An exposed strand edge offers backbone hydrogen bonds, nonpolar side chains beside it offer a surface to cover, and nearby charges need either water or a partner. A binder must reconcile all three at this site on an addiction module toxin of the RelE/StbE family, from the Microgenomates group.

Target sequence: MDKKFEVYTLKKIDKHLNRIHPNDKKRILGYFVKLYDSPFPKGFDIIKLEGTINSFRARIGKVRIIYTVNYKQKEIIIIKVKYRKNAYRN

The starting design is a minibinder of 68 residues: ERSPLSFILVRLLRDGDFSEREIKILYRLLRRIARRSSSPEERRAIIRAARRALRARGFTDEEIEELE

Here is the predicted structure of the unmutated complex.
Amino acid sequence: MDKKFEVYTLKKIDKHLNRIHPNDKKRILGYFVKLYDSPFPKGFDIIKLEGTINSFRARIGKVRIIYTVNYKQKEIIIIKVKYRKNAYRN
Amino acid sequence: ERSPLSFILVRLLRDGDFSEREIKILYRLLRRIARRSSSPEERRAIIRAARRALRARGFTDEEIEELE
Repeated sequence: MDKKFEVYTLKKIDKHLNRIHPNDKKRILGYFVKLYDSPFPKGFDIIKLEGTINSFRARIGKVRIIYTVNYKQKEIIIIKVKYRKNAYRN
Repeated sequence: ERSPLSFILVRLLRDGDFSEREIKILYRLLRRIARRSSSPEERRAIIRAARRALRARGFTDEEIEELE
């Protein structure tokens, strides 16, 4: 059966996105849309974050997306969008 | 505090630092989100907001219809 999730972001995500290069934003937004179909879209590097309740990290090129999944309410909340720590400092 | 993803995407469509090509892609993504809405009213609201955002960027109604 199809799992339909509502997708939300924290209000701070605008500030995170302003620091992301446009080409990377396009890939990230594509990933966000896929979350409506599945909390774990196939073909992506996704891990569960230890010590958290249903928080996950997806790696989209140089960018990491952190989000939570609430199965009971069928909600996904996008928490953070950041470049990898060393992606553009090296 | 949280906001529906569609709300953020509409703002990015209107004001984001994107090329015209990227704006067209973003519009199509918003239409996909709208089609997934369980509410016909919400679906219409998202599409109307997305079209207004394109007009604000200088798209004509004909150009918008071509993207649909």

Nothing here is measured in a laboratory: every structure and outcome is a computed prediction.

Problem. Is the R2S/P4V variant of the starting design worth synthesizing for tighter binding?

Solution. No, it is predicted to bind far worse. Binder R2 and P4 lie on a short strand against target Y8, and R2 forms a salt bridge with target E75. The variant cannot be placed reliably. Losing either the arginine's reach or the proline's rigidity could be responsible.

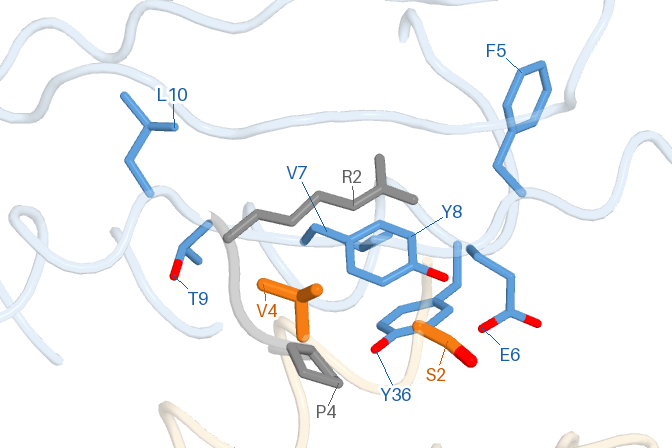
R2S/P4V laid onto the earlier pose, with old side chains gray, new ones orange and target residues, including V7, Y8 and T9, blue. Dashes in these pictures mark polar contacts in a single prediction; the text counts only contacts that most of the models share.

Problem. Is I33V a poorer binder than the starting design?

Solution. No, it is predicted to be equivalent. Binder I33, on the second helix, touches target V33 and Y36. Valine, one carbon smaller, keeps only the first contact, apparently at little cost. Isoleucine stays.

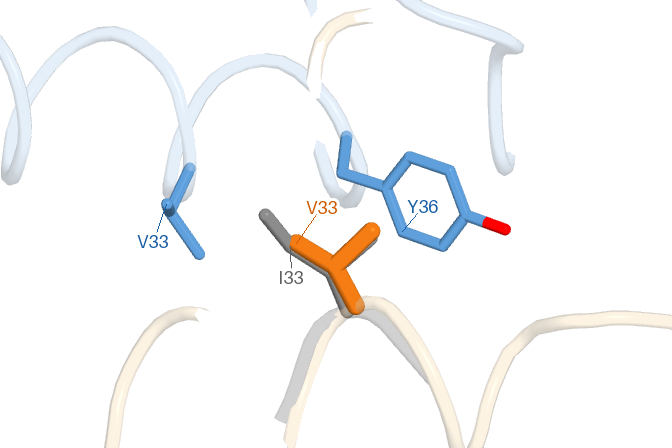
I33V beside target V33 and Y36.

Problem. What happens to binding with L9E/E22Y?

Solution. Predicted binding gets far weaker, and no dependable pose emerges. Binder L9 rests on target L29, whereas binder E22 only grazes target P22, N23 and K26. A charge in place of a nonpolar contact is a plausible cause, though this round cannot separate the two changes.

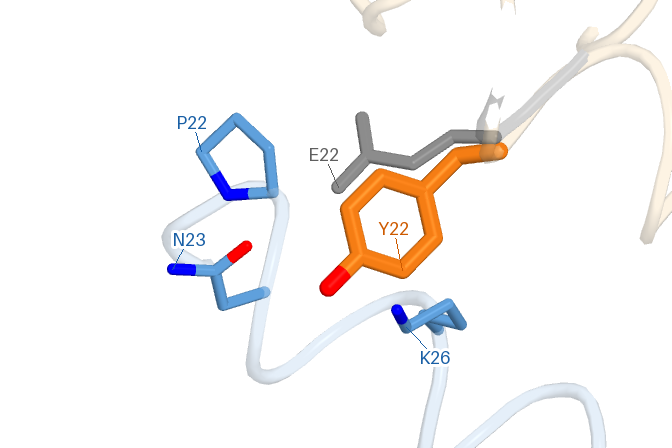
E22Y laid onto the earlier pose near target P22, N23 and K26.

Problem. What is the expected outcome of L5E/I33L?

Solution. Binding is likely much impaired, with no reliable pose. Binder L5, on the first helix, sits among target V7, F32 and Y36, where a carboxylate would probably lose water without finding a partner. I33L, which reshapes the side chain facing target V33 and Y36, may also contribute.

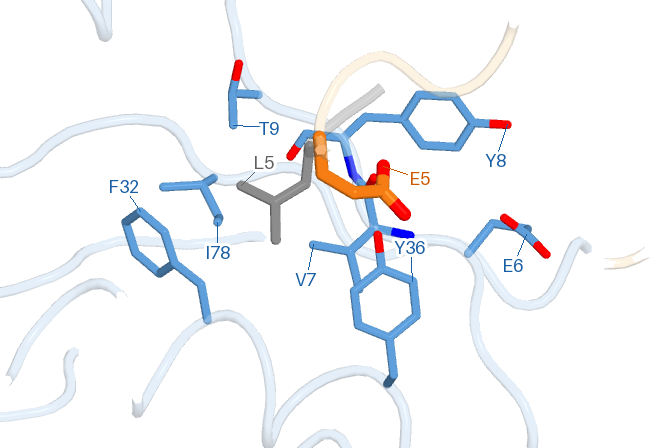
L5E laid onto the earlier pose among target V7, F32, Y36 and I78.

Problem. Is S3I worth making if the goal is tighter binding?

Solution. Yes, it is predicted to bind better, and it becomes the best design so far. Either residue makes a backbone hydrogen bond with target T9, while binder E1 stops packing against target K11. The contacts do not explain the gain; isoleucine's preference for strands may steady the pairing.

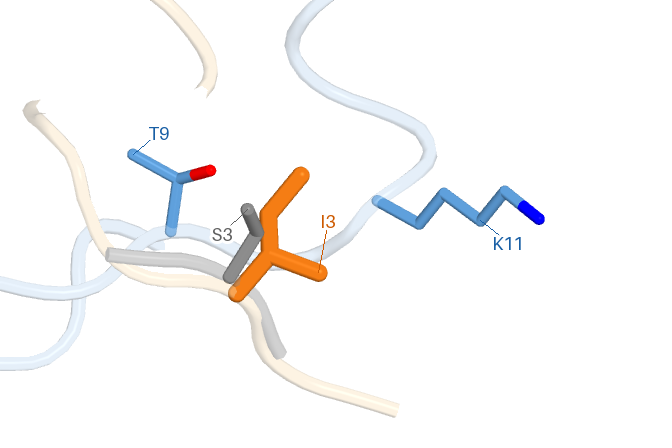
S3I beside target T9 and K11.

Problem. Is S6A/D17P a poorer binder than the best design so far?

Solution. No, it is modelled as better, and both changes are kept. Binder position 6 still only brushes target Y36. In the binder's loop, proline settles against target P22, which aspartate scarcely reached. Binder L5, R11 and F18 also gain packing with target I78, D14 and K26, respectively. Alanine may favor the helix and proline may stiffen the loop, but neither can be credited alone.

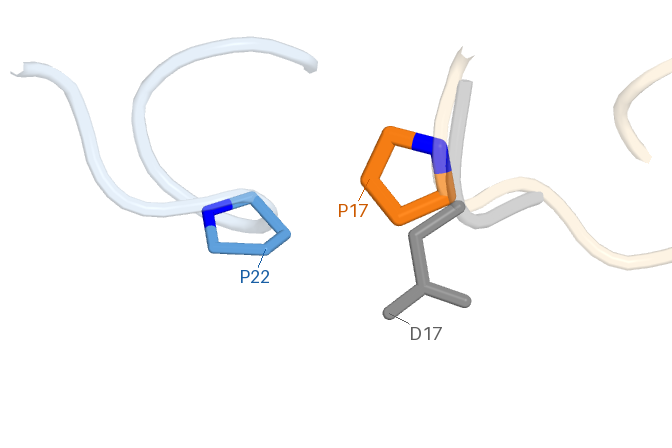
D17P near target P22, with the old binder laid onto the new pose.

Problem. What does R36Q do to binding?

Solution. Very little, by prediction, so arginine stays. Binder R36 makes a salt bridge with target D37 and a hydrogen bond to the backbone of target Y36. Glutamine instead leans on target K4, and binder I8 gains contact with target D14. These gains may offset the losses.

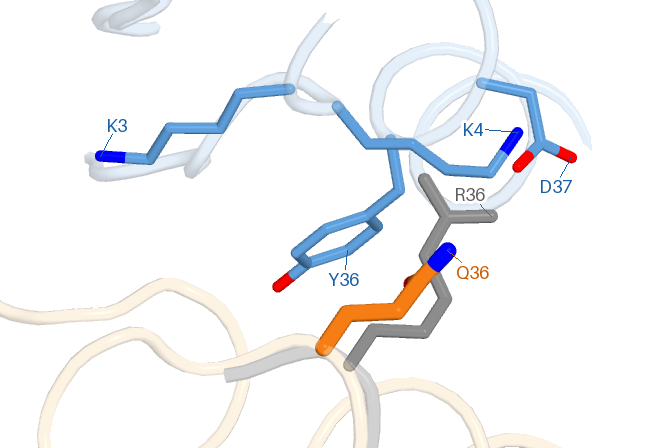
R36Q among target K3, K4, Y36 and D37.

Problem. How is S38W expected to compare with the best design so far?

Solution. Binding is likely impaired. Binder S38, in a loop, hardly meets target K3 and E6. Tryptophan adds a hydrogen bond to that E6, and binder I8 reaches target D14, so the contacts leave the decline unexplained.

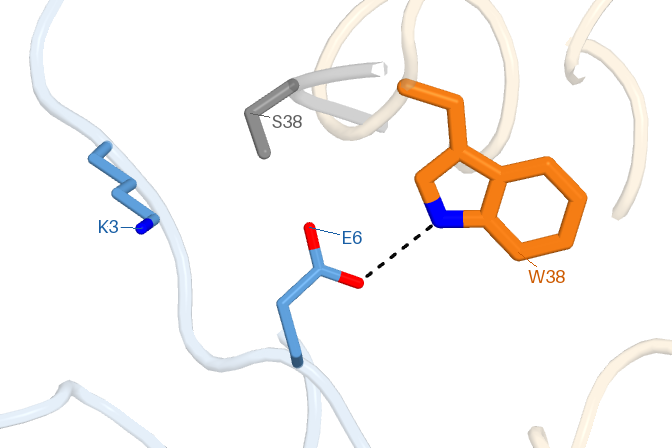
S38W near target K3 and E6.

Problem. Does L29Q merit synthesis as a tighter binder?

Solution. Yes, predicted binding improves, and the change is carried forward. On the second helix, glutamine lies against target V33 as leucine did. Binder L9 gains target F32, and binder L26 replaces binder L12 against target L29. The benefit may come from this resettling of the helices.

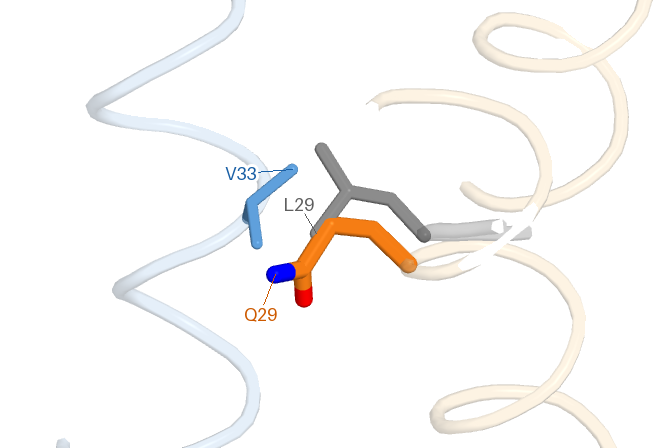
L29Q beside target V33.

Problem. Does K24Q make a poorer binder?

Solution. No, the computed binding is equivalent, and the change is not kept. Neither side chain at this second-helix position has a lasting target contact, which probably explains the indifference.

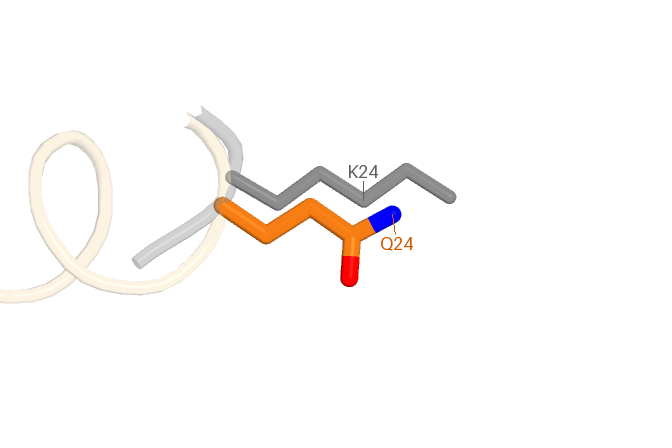
K24Q, with no target residue close enough to draw.

Problem. What happens if we go with I33A?

Solution. Predicted binding gets far weaker. Alanine still touches target Y36, and binder R36 now packs there too. A lone methyl group presumably fills too little of the space that isoleucine or valine occupies.

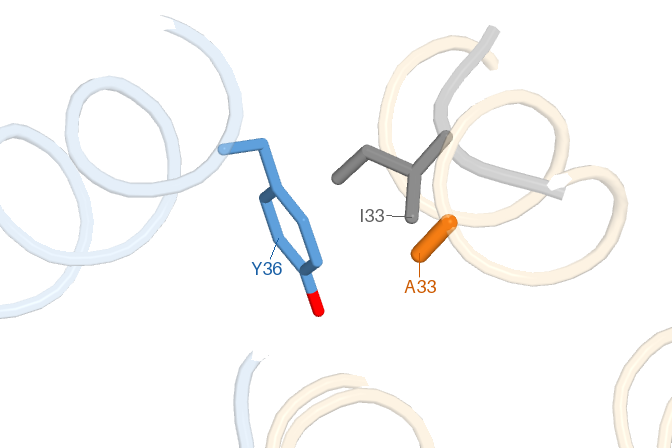
I33A beside target Y36.

Problem. What binding outcome should we expect from E22D?

Solution. It is likely comparable, and glutamate stays. The shorter acid keeps both the packing and the salt bridge with target K26, whose flexibility may absorb the difference. Binder F18 also picks up target K25.

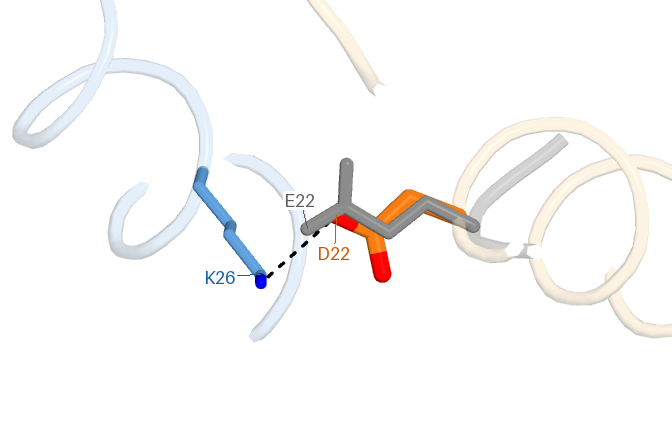
E22D beside target K26.

Problem. Is I33Y worth synthesizing for tighter binding?

Solution. No, it is predicted to bind far worse. Tyrosine touches target V33 as well as Y36, but binder Q29 loses target V33 and binder R32 loses its salt bridge with target D37. The ring probably crowds its neighbors.

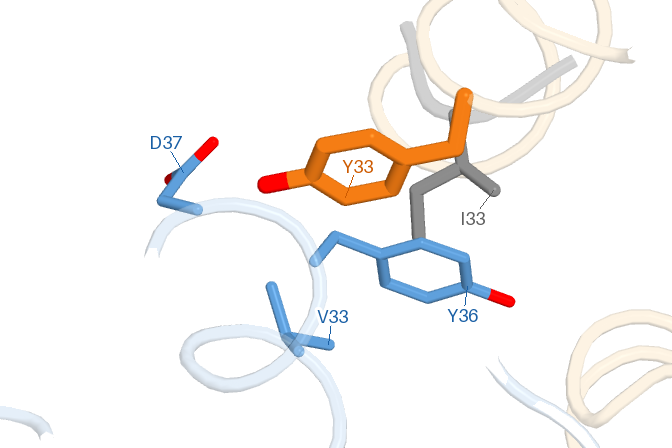
I33Y among target V33, Y36 and D37.

Problem. Is L5A a poorer binder than the best design so far?

Solution. No, it is modelled as equivalent, though leucine is retained. Binder L5 touches target V7, Y8, T9, F32, Y36 and I78. Alanine keeps only V7 and Y36, along with the backbone hydrogen bond to V7. Repacking nearby may compensate: binder L9 moves from target F32 to V33, and binder L12 gains target K25 and takes over target L29 from binder L26.

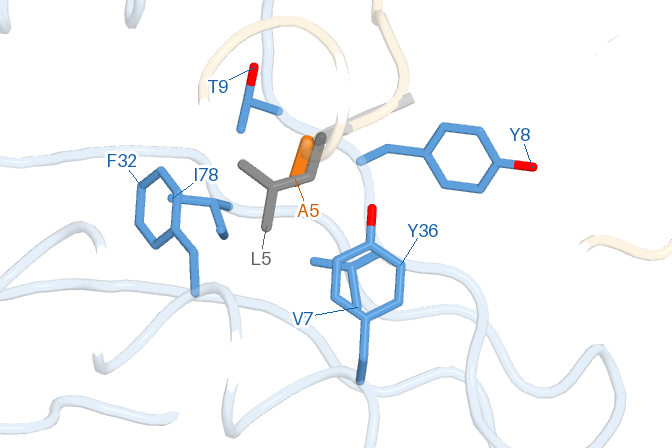
L5A among target V7, Y8, T9, F32, Y36 and I78.

Problem. How does binding respond to R2Y/R32Y?

Solution. It is predicted to weaken. Binder Y2 spreads over target Y8, L10 and I77, and binder Y32 hydrogen bonds to target K4 and D37. However, the arginines' salt bridges with target E75 and D37 disappear. Charge pairing may matter more than the new contacts, at one position or both.

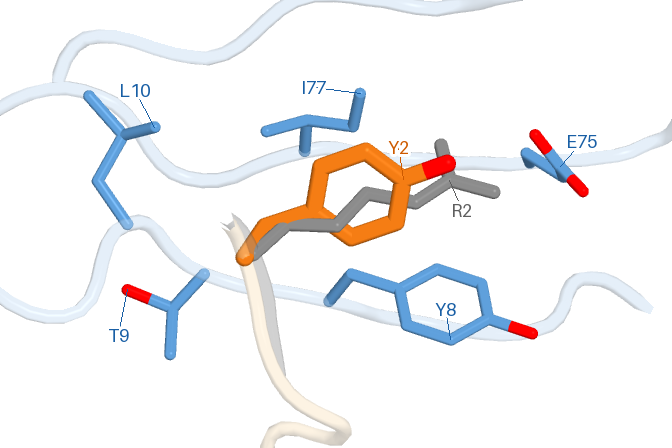
R2Y near target Y8, L10, E75 and I77.

Problem. What is expected of E22Q/I33L?

Solution. Binding is likely much impaired. Binder Q22 still touches target K26 but cannot form the salt bridge. Leucine keeps contact with target Y36, while binder R32 loses its bridge to target D37. The lost charge pairs, leucine's different branching, or both could account for the drop.

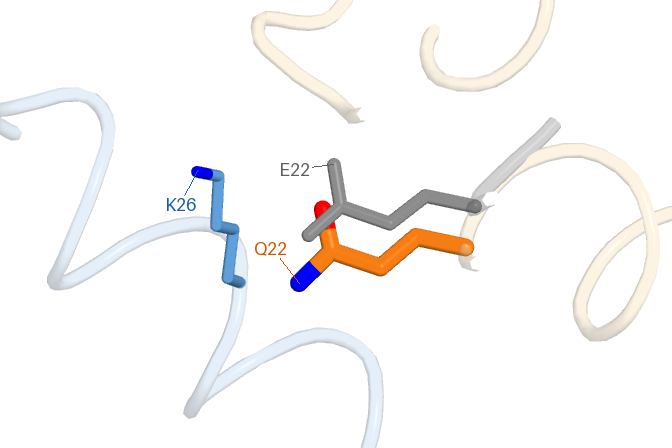
E22Q beside target K26.

Problem. Would I8Y be worth making to tighten binding?

Solution. No, it is expected to bind worse. Binder I8, on the first helix, touches target T9; tyrosine also reaches target I13, D14 and L17, hydrogen bonding to D14. Yet binder L5, L9 and P17 lose target T9, F32 and P22, respectively, suggesting that the ring displaces its surroundings.

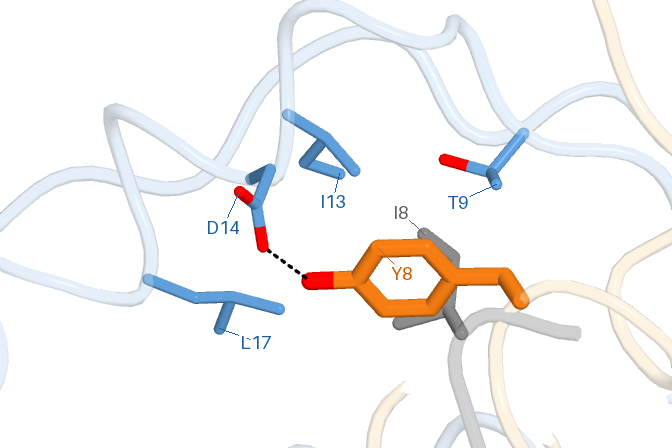
I8Y among target T9, I13, D14 and L17.

Problem. Is L5R a poorer binder?

Solution. Yes, far poorer by prediction, with no trustworthy pose. Arginine brings length and charge to the largely nonpolar patch around target V7, F32, Y36 and I78. Since alanine is tolerated, that mismatch is a likelier cause than the loss of leucine's contacts.

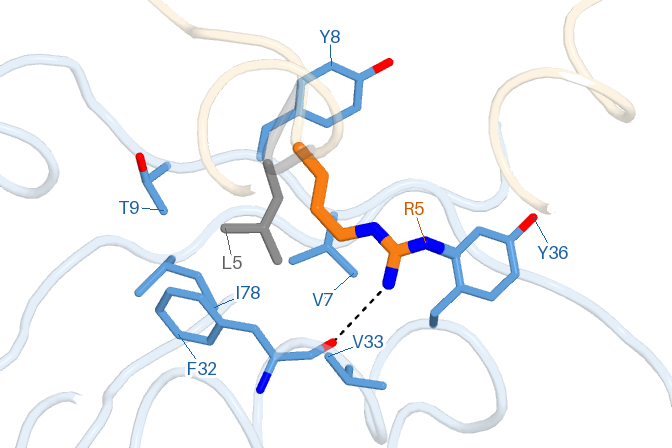
L5R laid onto the earlier pose among target V7, F32, Y36 and I78.

Problem. What happens to binding with E1M/F18V?

Solution. Modelled binding gets weaker. Binder position 1 keeps its backbone hydrogen bond with target K11. In the loop, binder F18 covers target K26 and L29, whereas valine merely skims K26, and binder L26 also loses target L29. The missing ring is the likelier cause, though it is not tested alone.

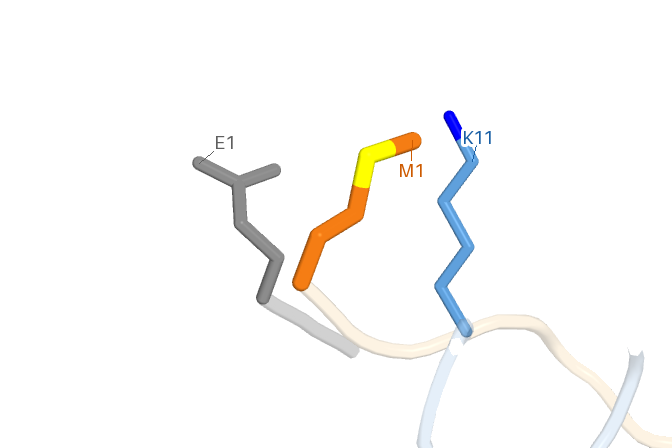
E1M beside target K11.

The best design overall carries S3I/S6A/D17P/L29Q and is predicted to bind far better than the start, with a confidently modelled interface: ERIPLAFILVRLLRDGPFSEREIKILYRQLRRIARRSSSPEERRAIIRAARRALRARGFTDEEIEELE

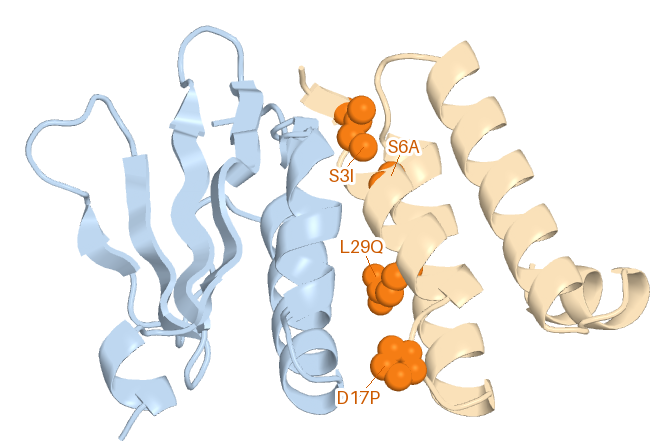
The final complex, with the target pale blue, the binder pale orange and side chains that differ from the start as orange spheres.

The predictions favor a binder whose positions 1, 3 and 5 pair by backbone with target K11, T9 and V7, with isoleucine preferred to serine at 3. Binder position 5 suits a nonpolar side chain, leucine or alanine. Binder position 33, near target V33 and Y36, appears to need a medium, beta-branched one, isoleucine or valine. Glutamine is favored at binder 29, as are alanine at 6 and proline at 17 taken together.

Paired changes suggest, less firmly, keeping binder P4, L9 and F18 for packing, and binder R2, E22 and R32 opposite target E75, K26 and D37. The predictions disfavor charge at binder 5 and probably 9, alanine or tyrosine at 33, tyrosine at 8 and tryptophan at 38, even where a larger ring adds contacts.